# Mutational analysis of a minibinder against an anti-sigma factor antagonist

Target, an anti-sigma factor antagonist from a Poribacteria bacterium: MAVNVRHRDNVVILELNGKIFGPAALEFKRAFEEQIASCAGTPKFLVDFADVTIMGSSGLGALTGAYVSVEQKGGLVAIINVGPNIQNLMIRSKLVEQFEPFDSEEEAIDALNAE

Starting minibinder, 75 residues: SIEESFEELKKIVKENQGNPEKIFEAIKKFLRELLKVGEYDPALFFIYFFEAYHLAKKYGFGKLFEEAPNIVFSE

Predicted complex (target, then binder):
Amino acid sequence: MAVNVRHRDNVVILELNGKIFGPAALEFKRAFEEQIASCAGTPKFLVDFADVTIMGSSGLGALTGAYVSVEQKGGLVAIINVGPNIQNLMIRSKLVEQFEPFDSEEEAIDALNAE
Amino acid sequence: SIEESFEELKKIVKENQGNPEKIFEAIKKFLRELLKVGEYDPALFFIYFFEAYHLAKKYGFGKLFEEAPNIVFSE
């Protein structure tokens, strides 16, 4: 499965696995959309990249489209376990305000719930 | 180039604030170019995606940016 869904402390955790393109990117997109639709309150999401081997254009599209949907509903999206290129991008470009990068799941959940 | 496409998007958004259909088409056109960048440079993809999104929000068109990726990234 391209995505595993967990819940912890009112945060939806999406654990991405493997090669996120084609059918897998669609699976990720649909899982994200279903979780957004199921949120009763302010949507809070954590996307975990630890087991991602490849992220294609359709996977990037799924991630960014879902981010916009969450933000338009007043929610937040955080990420963990990103590769160095994405981490460097977030620091240099002020994307930390959009995708807050964290060192652990616990730190990410604490930050998401402080809002 | 994605830089040129972004400058064109900025121009259209600023000049056509009374025409959301024209802005929507411009956003879709930009996102099609952005997908091509994503095949080679995911960091640059994130930079320009969020620059364009913040631009759209600045001029009151953030909602159009919710719909346009759903169309373009599903093609």

The site was largely helical. Hydrophobic target residues, including Leu60, Tyr67, Val68, Leu89 and Leu95, lay alongside Thr64, Gly61 and Gly65, with polar residues such as Lys29, Glu71 and Gln72 around them. The binder faced this surface mainly with helices 3 and 4. All structures and binding effects described here were computed, not measured.

Each trial mutated the running best, initially the starting binder, and was compared with it.

## Helix 3 and the hydrophobic patch

Trial 1 combined Phe46Leu and Phe50Leu. Phe46 had rested on the target's Leu60, Thr64, Leu89 and Leu95, and Phe50 on Thr64, Tyr67, Leu95 and Phe99. Predicted affinity was lower, and the variant could not be placed reliably. Shrinking both side chains may have left the patch underfilled.

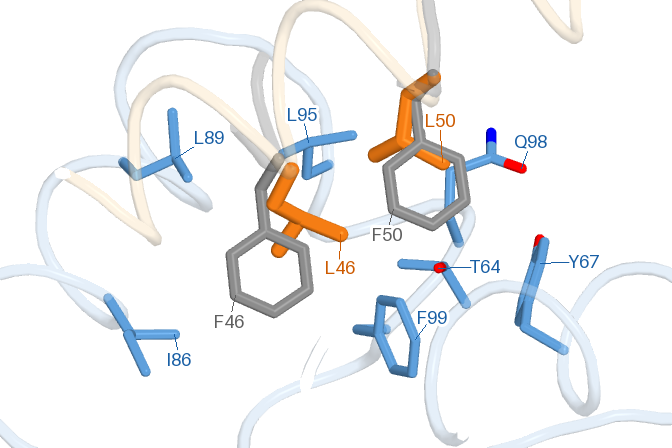
Phe46Leu and Phe50Leu overlaid on the earlier pose near Thr64, Tyr67, Leu89 and Leu95, with old side chains gray, new ones orange and target residues blue. These views use one predicted model apiece and draw its polar contacts as dashes; only those that persist from model to model count as bonds in the text.

Trial 2 paired Phe49Gln with Gly62Gln. Phe49 had covered the target's Thr64 and Val68, while Gly62 only grazed Gln72. The pair was predicted to be damaging, and the binding mode became uncertain. A polar amide probably suits Val68 less than a phenyl ring does, although Gln62 may have contributed.

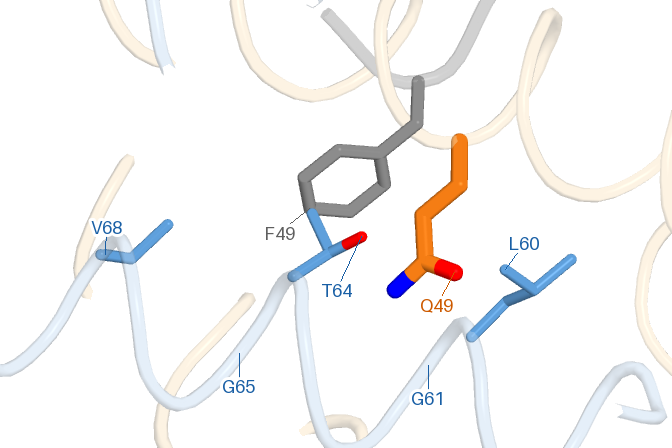
Phe49Gln with the target's Thr64, Gly65 and Val68.

Trial 3 made Phe46Leu alone, again replacing the ring against the target's Leu60, Thr64, Leu89 and Leu95. Predicted affinity increased, and this variant became the running best. Leu46 kept the leucine contacts and exchanged Thr64 for Ser93, suggesting that a branched aliphatic side chain fitted better here. The result also implicated Phe50Leu in the decline in trial 1.

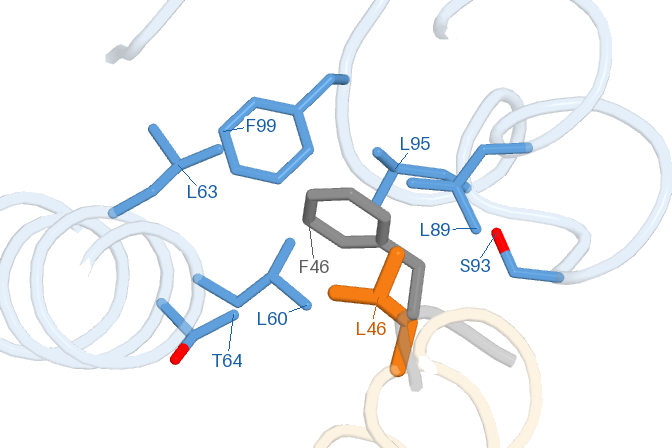
Phe46Leu among the target's Leu60, Leu89, Ser93 and Leu95.

## The edges near Gln72 and Leu89

Trial 4 introduced Lys63Asp in helix 4, where the Lys63 backbone had hydrogen-bonded to the target's Gln72. The variant was expected to be a weaker binder. That bond survived, but the binder's Glu66 lost its packing against Gln72, and its Ser74 lost a hydrogen bond to the target's Lys29. The charge reversal may have shifted helix 4.

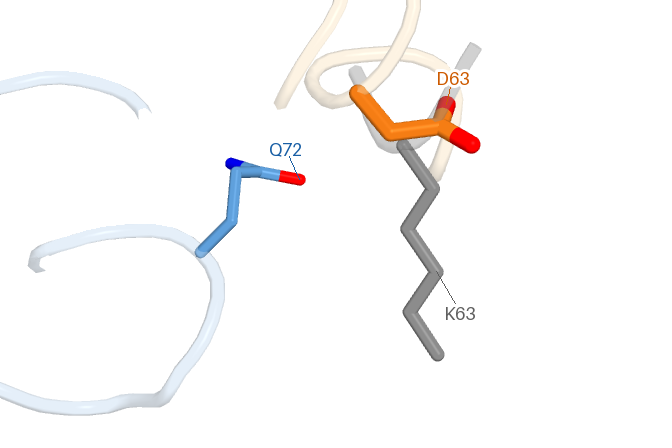
Lys63Asp beside the target's Gln72.

Trial 5 combined Pro42Ile, Tyr53Ile and Ser74Trp. Pro42 had touched the target's Leu89, and Ser74 had hydrogen-bonded to Lys29. Tyr53 had lain against Val68 and Glu71 while hydrogen-bonding to Glu71 and Gln72. Predicted affinity fell sharply, with no dependable pose. Isoleucine cannot form tyrosine's side-chain hydrogen bonds, but any of the mutations could have been responsible.

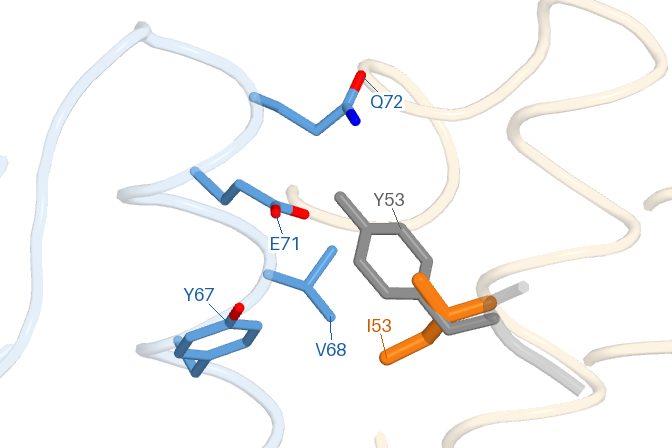
Tyr53Ile overlaid on the earlier pose near the target's Val68, Glu71 and Gln72.

Trial 6 changed only the proline next to the target's Leu89, through Pro42Ala. This was predicted to be highly damaging, and the complex was poorly defined. The modest contact hardly explained so large an effect; proline's rigid ring may also set the geometry at the start of helix 3.

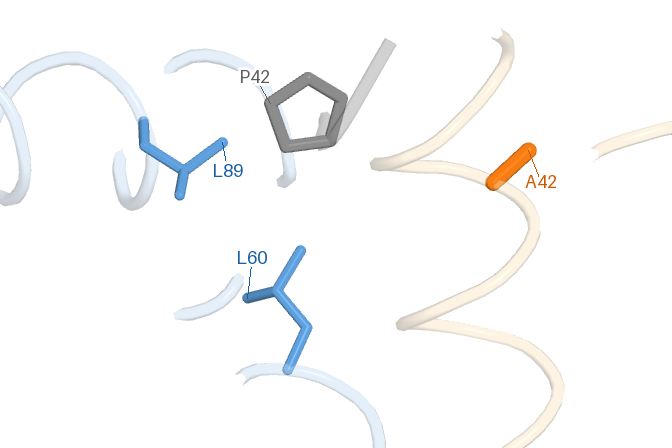
Pro42Ala overlaid on the earlier pose near the target's Leu60 and Leu89.

In trial 7, Phe65Trp enlarged a helix 4 ring that had leaned on the target's Val68. Predicted affinity was much lower, and no reliable arrangement emerged. The indole was probably too bulky for the space.

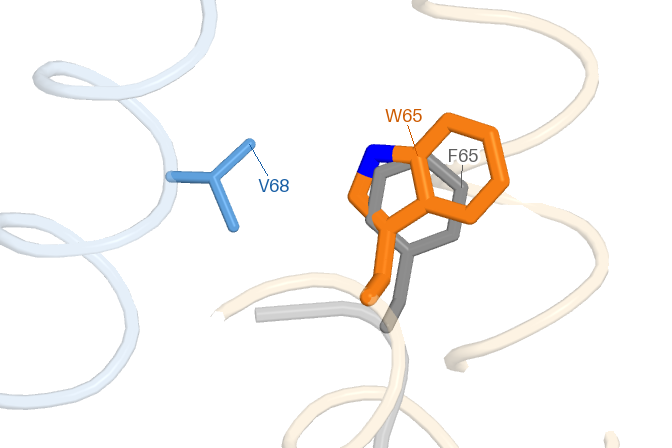
Phe65Trp next to the target's Val68.

Trial 8 joined Lys11Arg, at a helix 1 position without persistent target contact, to Lys63Asp, at the residue whose backbone bonded to the target's Gln72. Predicted affinity decreased. Arg11 stayed clear of the target, and Asp63 only brushed Gln72. Given trial 4, the aspartate was the likelier cause.

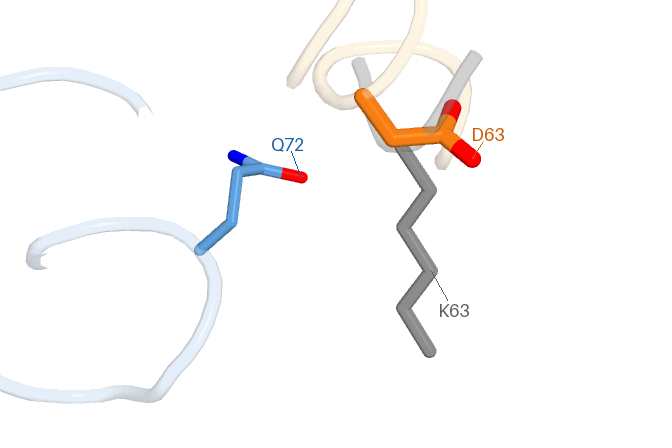
Lys63Asp and the target's Gln72.

## The aromatic face of helix 3

Trial 9 made Phe49Tyr and Tyr53His. Both original rings had contacted the target's Val68, with Phe49 also touching Thr64 and Tyr53 bonding to Glu71 and Gln72. A far weaker binder was predicted, in an uncertain orientation. The added hydroxyl may have fitted poorly at position 49, or histidine may have been too short at 53.

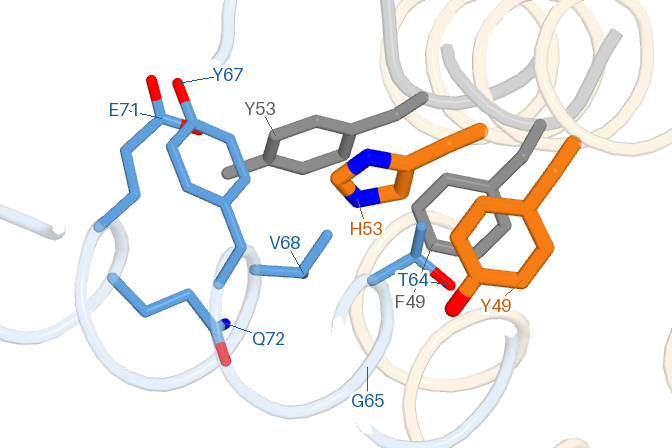
Phe49Tyr and Tyr53His near the target's Thr64, Val68, Glu71 and Gln72.

Trial 10 combined Phe45Met and Phe50Tyr. Phe45 had sat against the target's Leu60, and Phe50 against Thr64, Tyr67, Leu95, Gln98 and Phe99. Predicted affinity dropped steeply, and the pose was unreliable. Burying a hydroxyl and replacing a rigid ring with a flexible chain could each carry a cost.

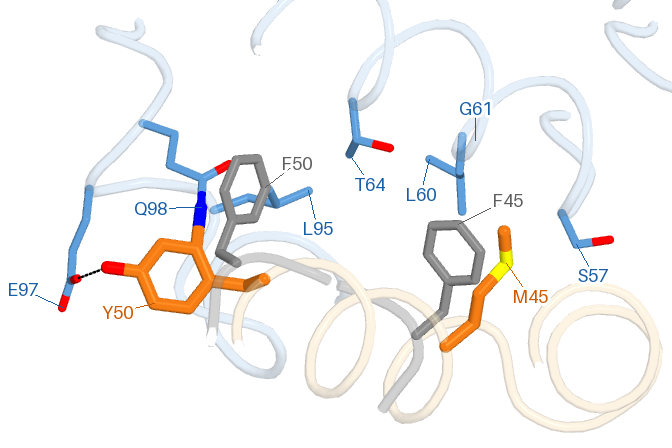
Phe50Tyr and Phe45Met with the target's Leu60, Thr64, Leu95 and Gln98.

Trial 11 paired Gly38Ser with Phe49Trp. Gly38 had made marginal contact with the target's Ser57, and Phe49 had covered Thr64 and Val68. The combination was predicted to be severely damaging and gave no trustworthy placement. Tryptophan may have crowded the target helix, though the loss of glycine's backbone freedom could also have mattered.

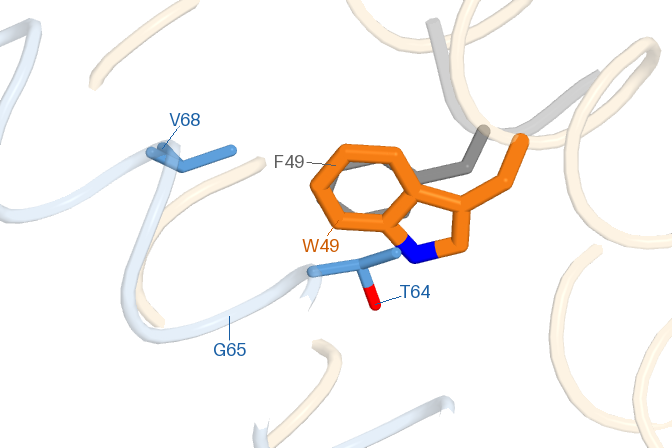
Phe49Trp against the target's Thr64, Gly65 and Val68.

## Helices 3 and 4 around Val68 and Gln72

In trial 12, Glu66Asp shortened a side chain that had contacted the target's Val68, Ser69 and Gln72, with a hydrogen bond to Ser69 and a salt bridge to Lys73. Predicted affinity decreased greatly. Asp66 retained only a glancing contact with Gln72, to which the binder's Gly62 gained a backbone hydrogen bond. Aspartate's weak helix preference, and a charge held close to the backbone without partners, may explain the decline.

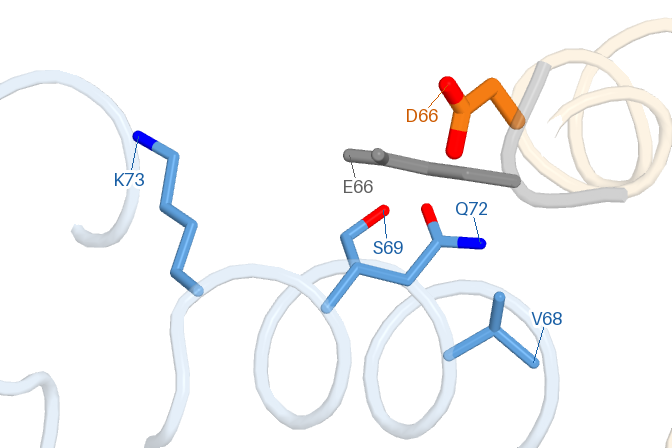
Glu66Asp near the target's Val68, Ser69, Gln72 and Lys73.

Trial 13 combined Pro42Phe, Tyr53Leu and Ser74Lys. The original residues had met the target at Leu89 (Pro42), at Val68, Glu71 and Gln72 (Tyr53), and at Lys29 (Ser74). The variant was expected to be a much weaker binder, and its position was unresolved. Losing the proline, losing the tyrosine hydroxyl and placing a positive charge near Lys29 were all plausible causes.

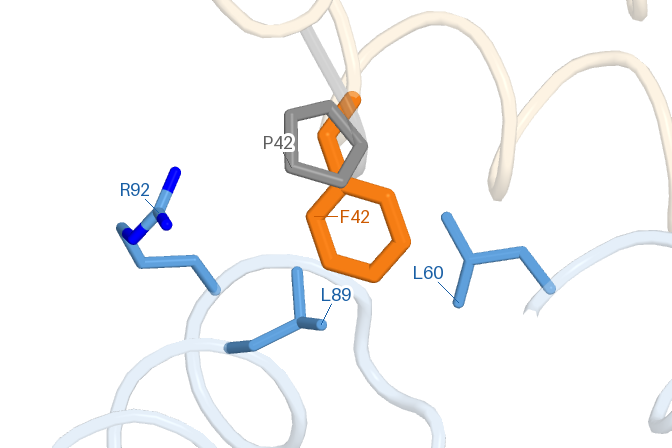
Pro42Phe overlaid on the earlier pose near the target's Leu60, Leu89 and Arg92.

Trial 14 made Leu46Thr, Phe50Gln and Tyr53Phe. Leu46 and Phe50 had covered the patch around the target's Leu95, and Tyr53 had bonded to Glu71 and Gln72. Predicted affinity was far lower, without a credible pose. The set probably mismatched both regions, putting polar groups on the hydrophobic patch and removing a hydroxyl from the polar edge.

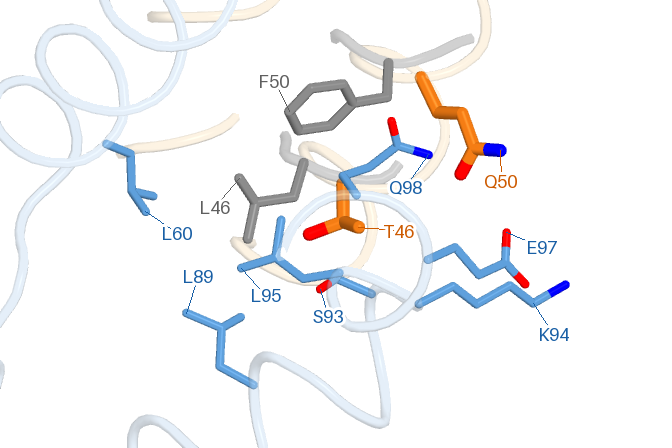
Phe50Gln and Leu46Thr overlaid on the earlier pose near the target's Leu60, Leu89, Leu95 and Gln98.

Trial 15 combined Ser5Asp, Lys10Arg and Glu66Ala. Ser5 and Lys10 had no lasting target contact, whereas Glu66 had engaged the target's Val68, Ser69, Gln72 and Lys73. The set was predicted to be advantageous and became the running best. Asp5 and Arg10 remained off the interface. Ala66 touched Val68 and Gln72 but lost the polar bonds, and the binder's Leu35 lost its backbone hydrogen bond to the target's Ser57.

The contacts did not explain the gain, and no mutation was isolated. Alanine's strong helix preference may have helped. The salt bridge was evidently dispensable, so its loss alone was unlikely to account for trial 12.

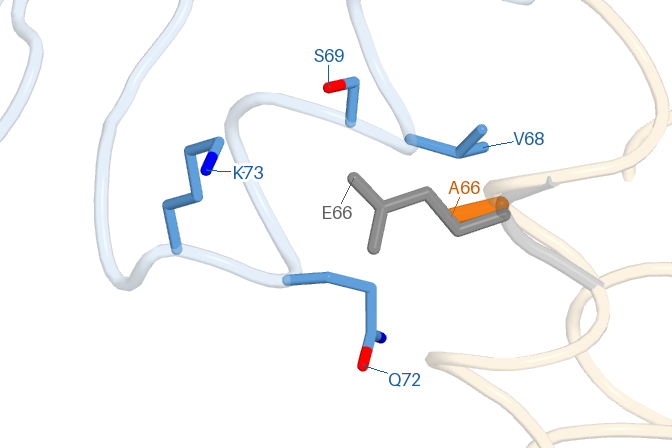
Glu66Ala with the target's Val68, Ser69, Gln72 and Lys73.

Trial 16 introduced Tyr53His, Lys57Leu and Phe73His. Tyr53 had bonded to the target's Glu71 and Gln72, Lys57 had formed a salt bridge with Glu71, and Phe73 had lain over Gly61. Predicted affinity was much lower. His53 kept Val68 and the Glu71 bond but lost Gln72, Leu57 made no stable contact, and His73 hydrogen-bonded to the Gly61 backbone. Elsewhere, the binder's Ala66 left Val68 and its Leu35 settled against Ser57. The thinner network around Glu71 and Gln72 probably outweighed the new contacts.

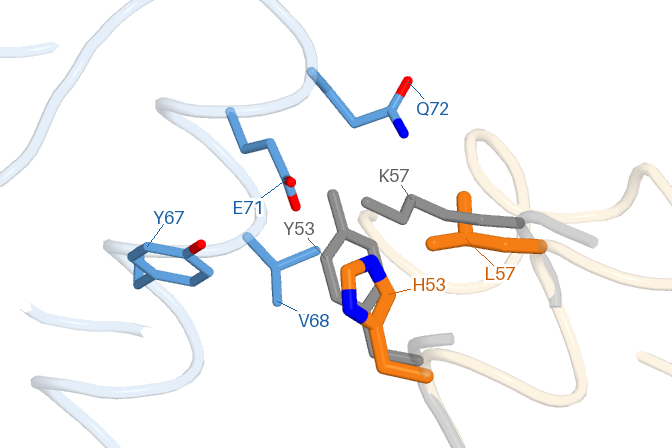
Tyr53His and Lys57Leu near the target's Val68, Glu71 and Gln72.

## The surface at Gly61, Gly65 and Leu89

Trial 17 paired Phe24Leu with Pro69Ala. Phe24 had lain outside the interface, and Pro69, within helix 4, had pressed on the target's Gly65. The variant was expected to be a stronger binder and was carried forward. Leu24 stayed away from the target, Ala69 only skimmed Gly65, and Ala66 lost contact with Gln72. However, the binder's Asn70 gained a hydrogen bond to the target's Lys29, Phe73 gained packing against that lysine, and Leu35 recovered its bond to Ser57. Removing a mid-helix proline may have let helix 4 seat better, although Phe24Leu could have contributed.

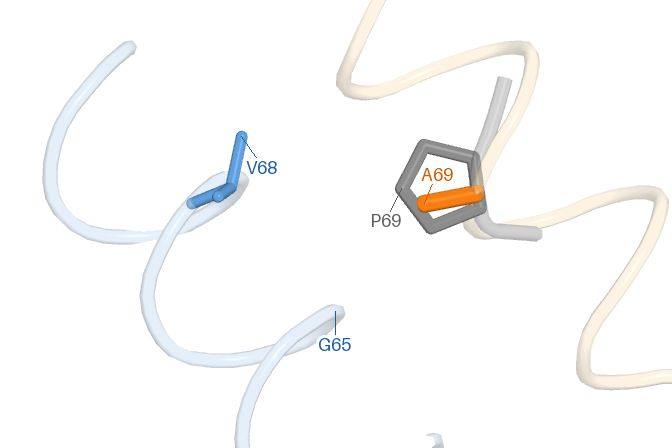
Pro69Ala beside the target's Gly65 and Val68.

Trial 18 combined Phe49Tyr, Lys63Asn and Phe73His. Phe49 had contacted the target's Thr64 and Val68, Lys63 had met Gln72, and Phe73 had covered Lys29, Gly61 and Gly65. Predicted affinity decreased sharply. Asn63 preserved the Gln72 contacts. Tyr49 bonded to the Gly65 backbone but lost Val68, His73 bonded to the Gly61 backbone but lost Gly65, and the binder's Leu35 again lost its Ser57 bond. The new hydrogen bonds apparently did not make up for the lost nonpolar packing.

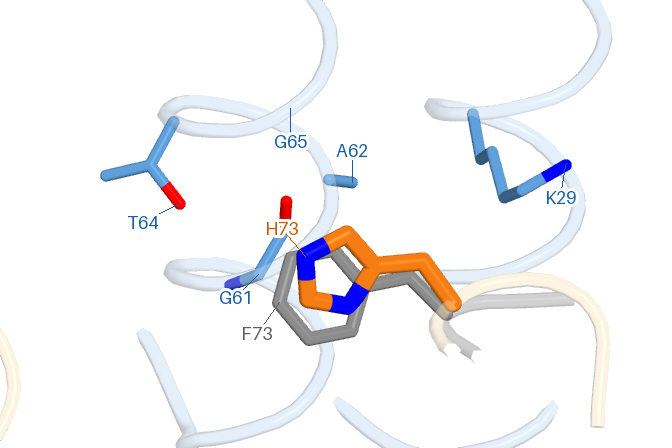
Phe73His over the target's Lys29, Gly61 and Gly65.

Trial 19 applied Pro42Ala to the newer running best, in which Pro42 still touched the target's Leu89. It was predicted to be highly damaging, and the binder could not be positioned with confidence. The agreement with trial 6 supported a structural role for this proline.

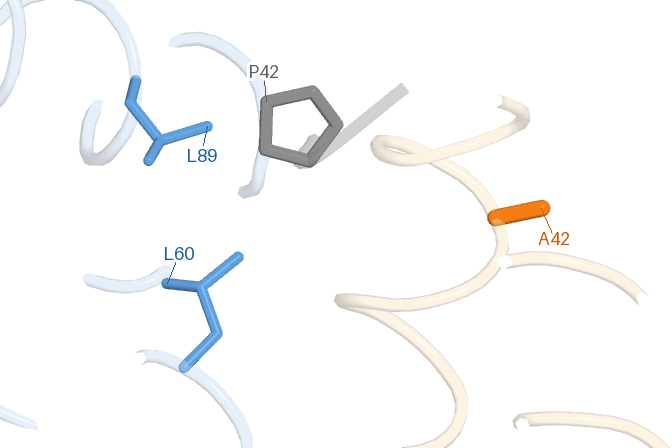
Pro42Ala overlaid on the earlier pose beside the target's Leu60 and Leu89.

## The resulting interface

The best design overall came from trial 17 and carried Ser5Asp, Lys10Arg, Phe24Leu, Phe46Leu, Glu66Ala and Pro69Ala. Its predicted affinity was far higher than that of the starting binder, and its interface was modelled with confidence.

Final sequence: SIEEDFEELRKIVKENQGNPEKILEAIKKFLRELLKVGEYDPALFLIYFFEAYHLAKKYGFGKLFAEAANIVFSE

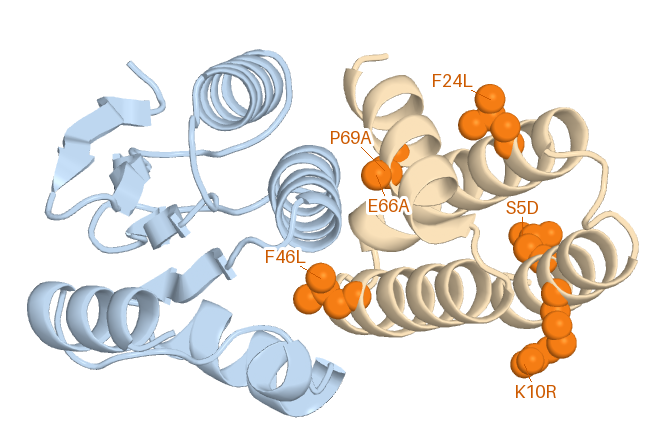
The final complex, with the target pale blue, the binder pale orange and side chains that differ from the start as orange spheres.

The predictions favored a closely fitted nonpolar center on the binder. This comprised leucine at 46 against the target's leucine cluster, Pro42 beside Leu89, and phenylalanines at 45, 49, 50, 65 and 73 spanning Leu60, Gly61, Thr64, Tyr67 and Val68. At the polar edge, the favored designs kept binder Tyr53, Lys57 and Lys63 facing the target's Glu71 and Gln72, and Asn70 and Ser74 bonding to Lys29. Small, helix-forming alanines appeared to suit binder positions 66 and 69.

Single mutations argued against alanine at 42, tryptophan at 65 and aspartate at 63 or 66. Combined mutations, which gave less direct evidence, argued against replacing Tyr53 or making the central phenylalanines smaller, bulkier or more polar, even where a new hydrogen bond formed.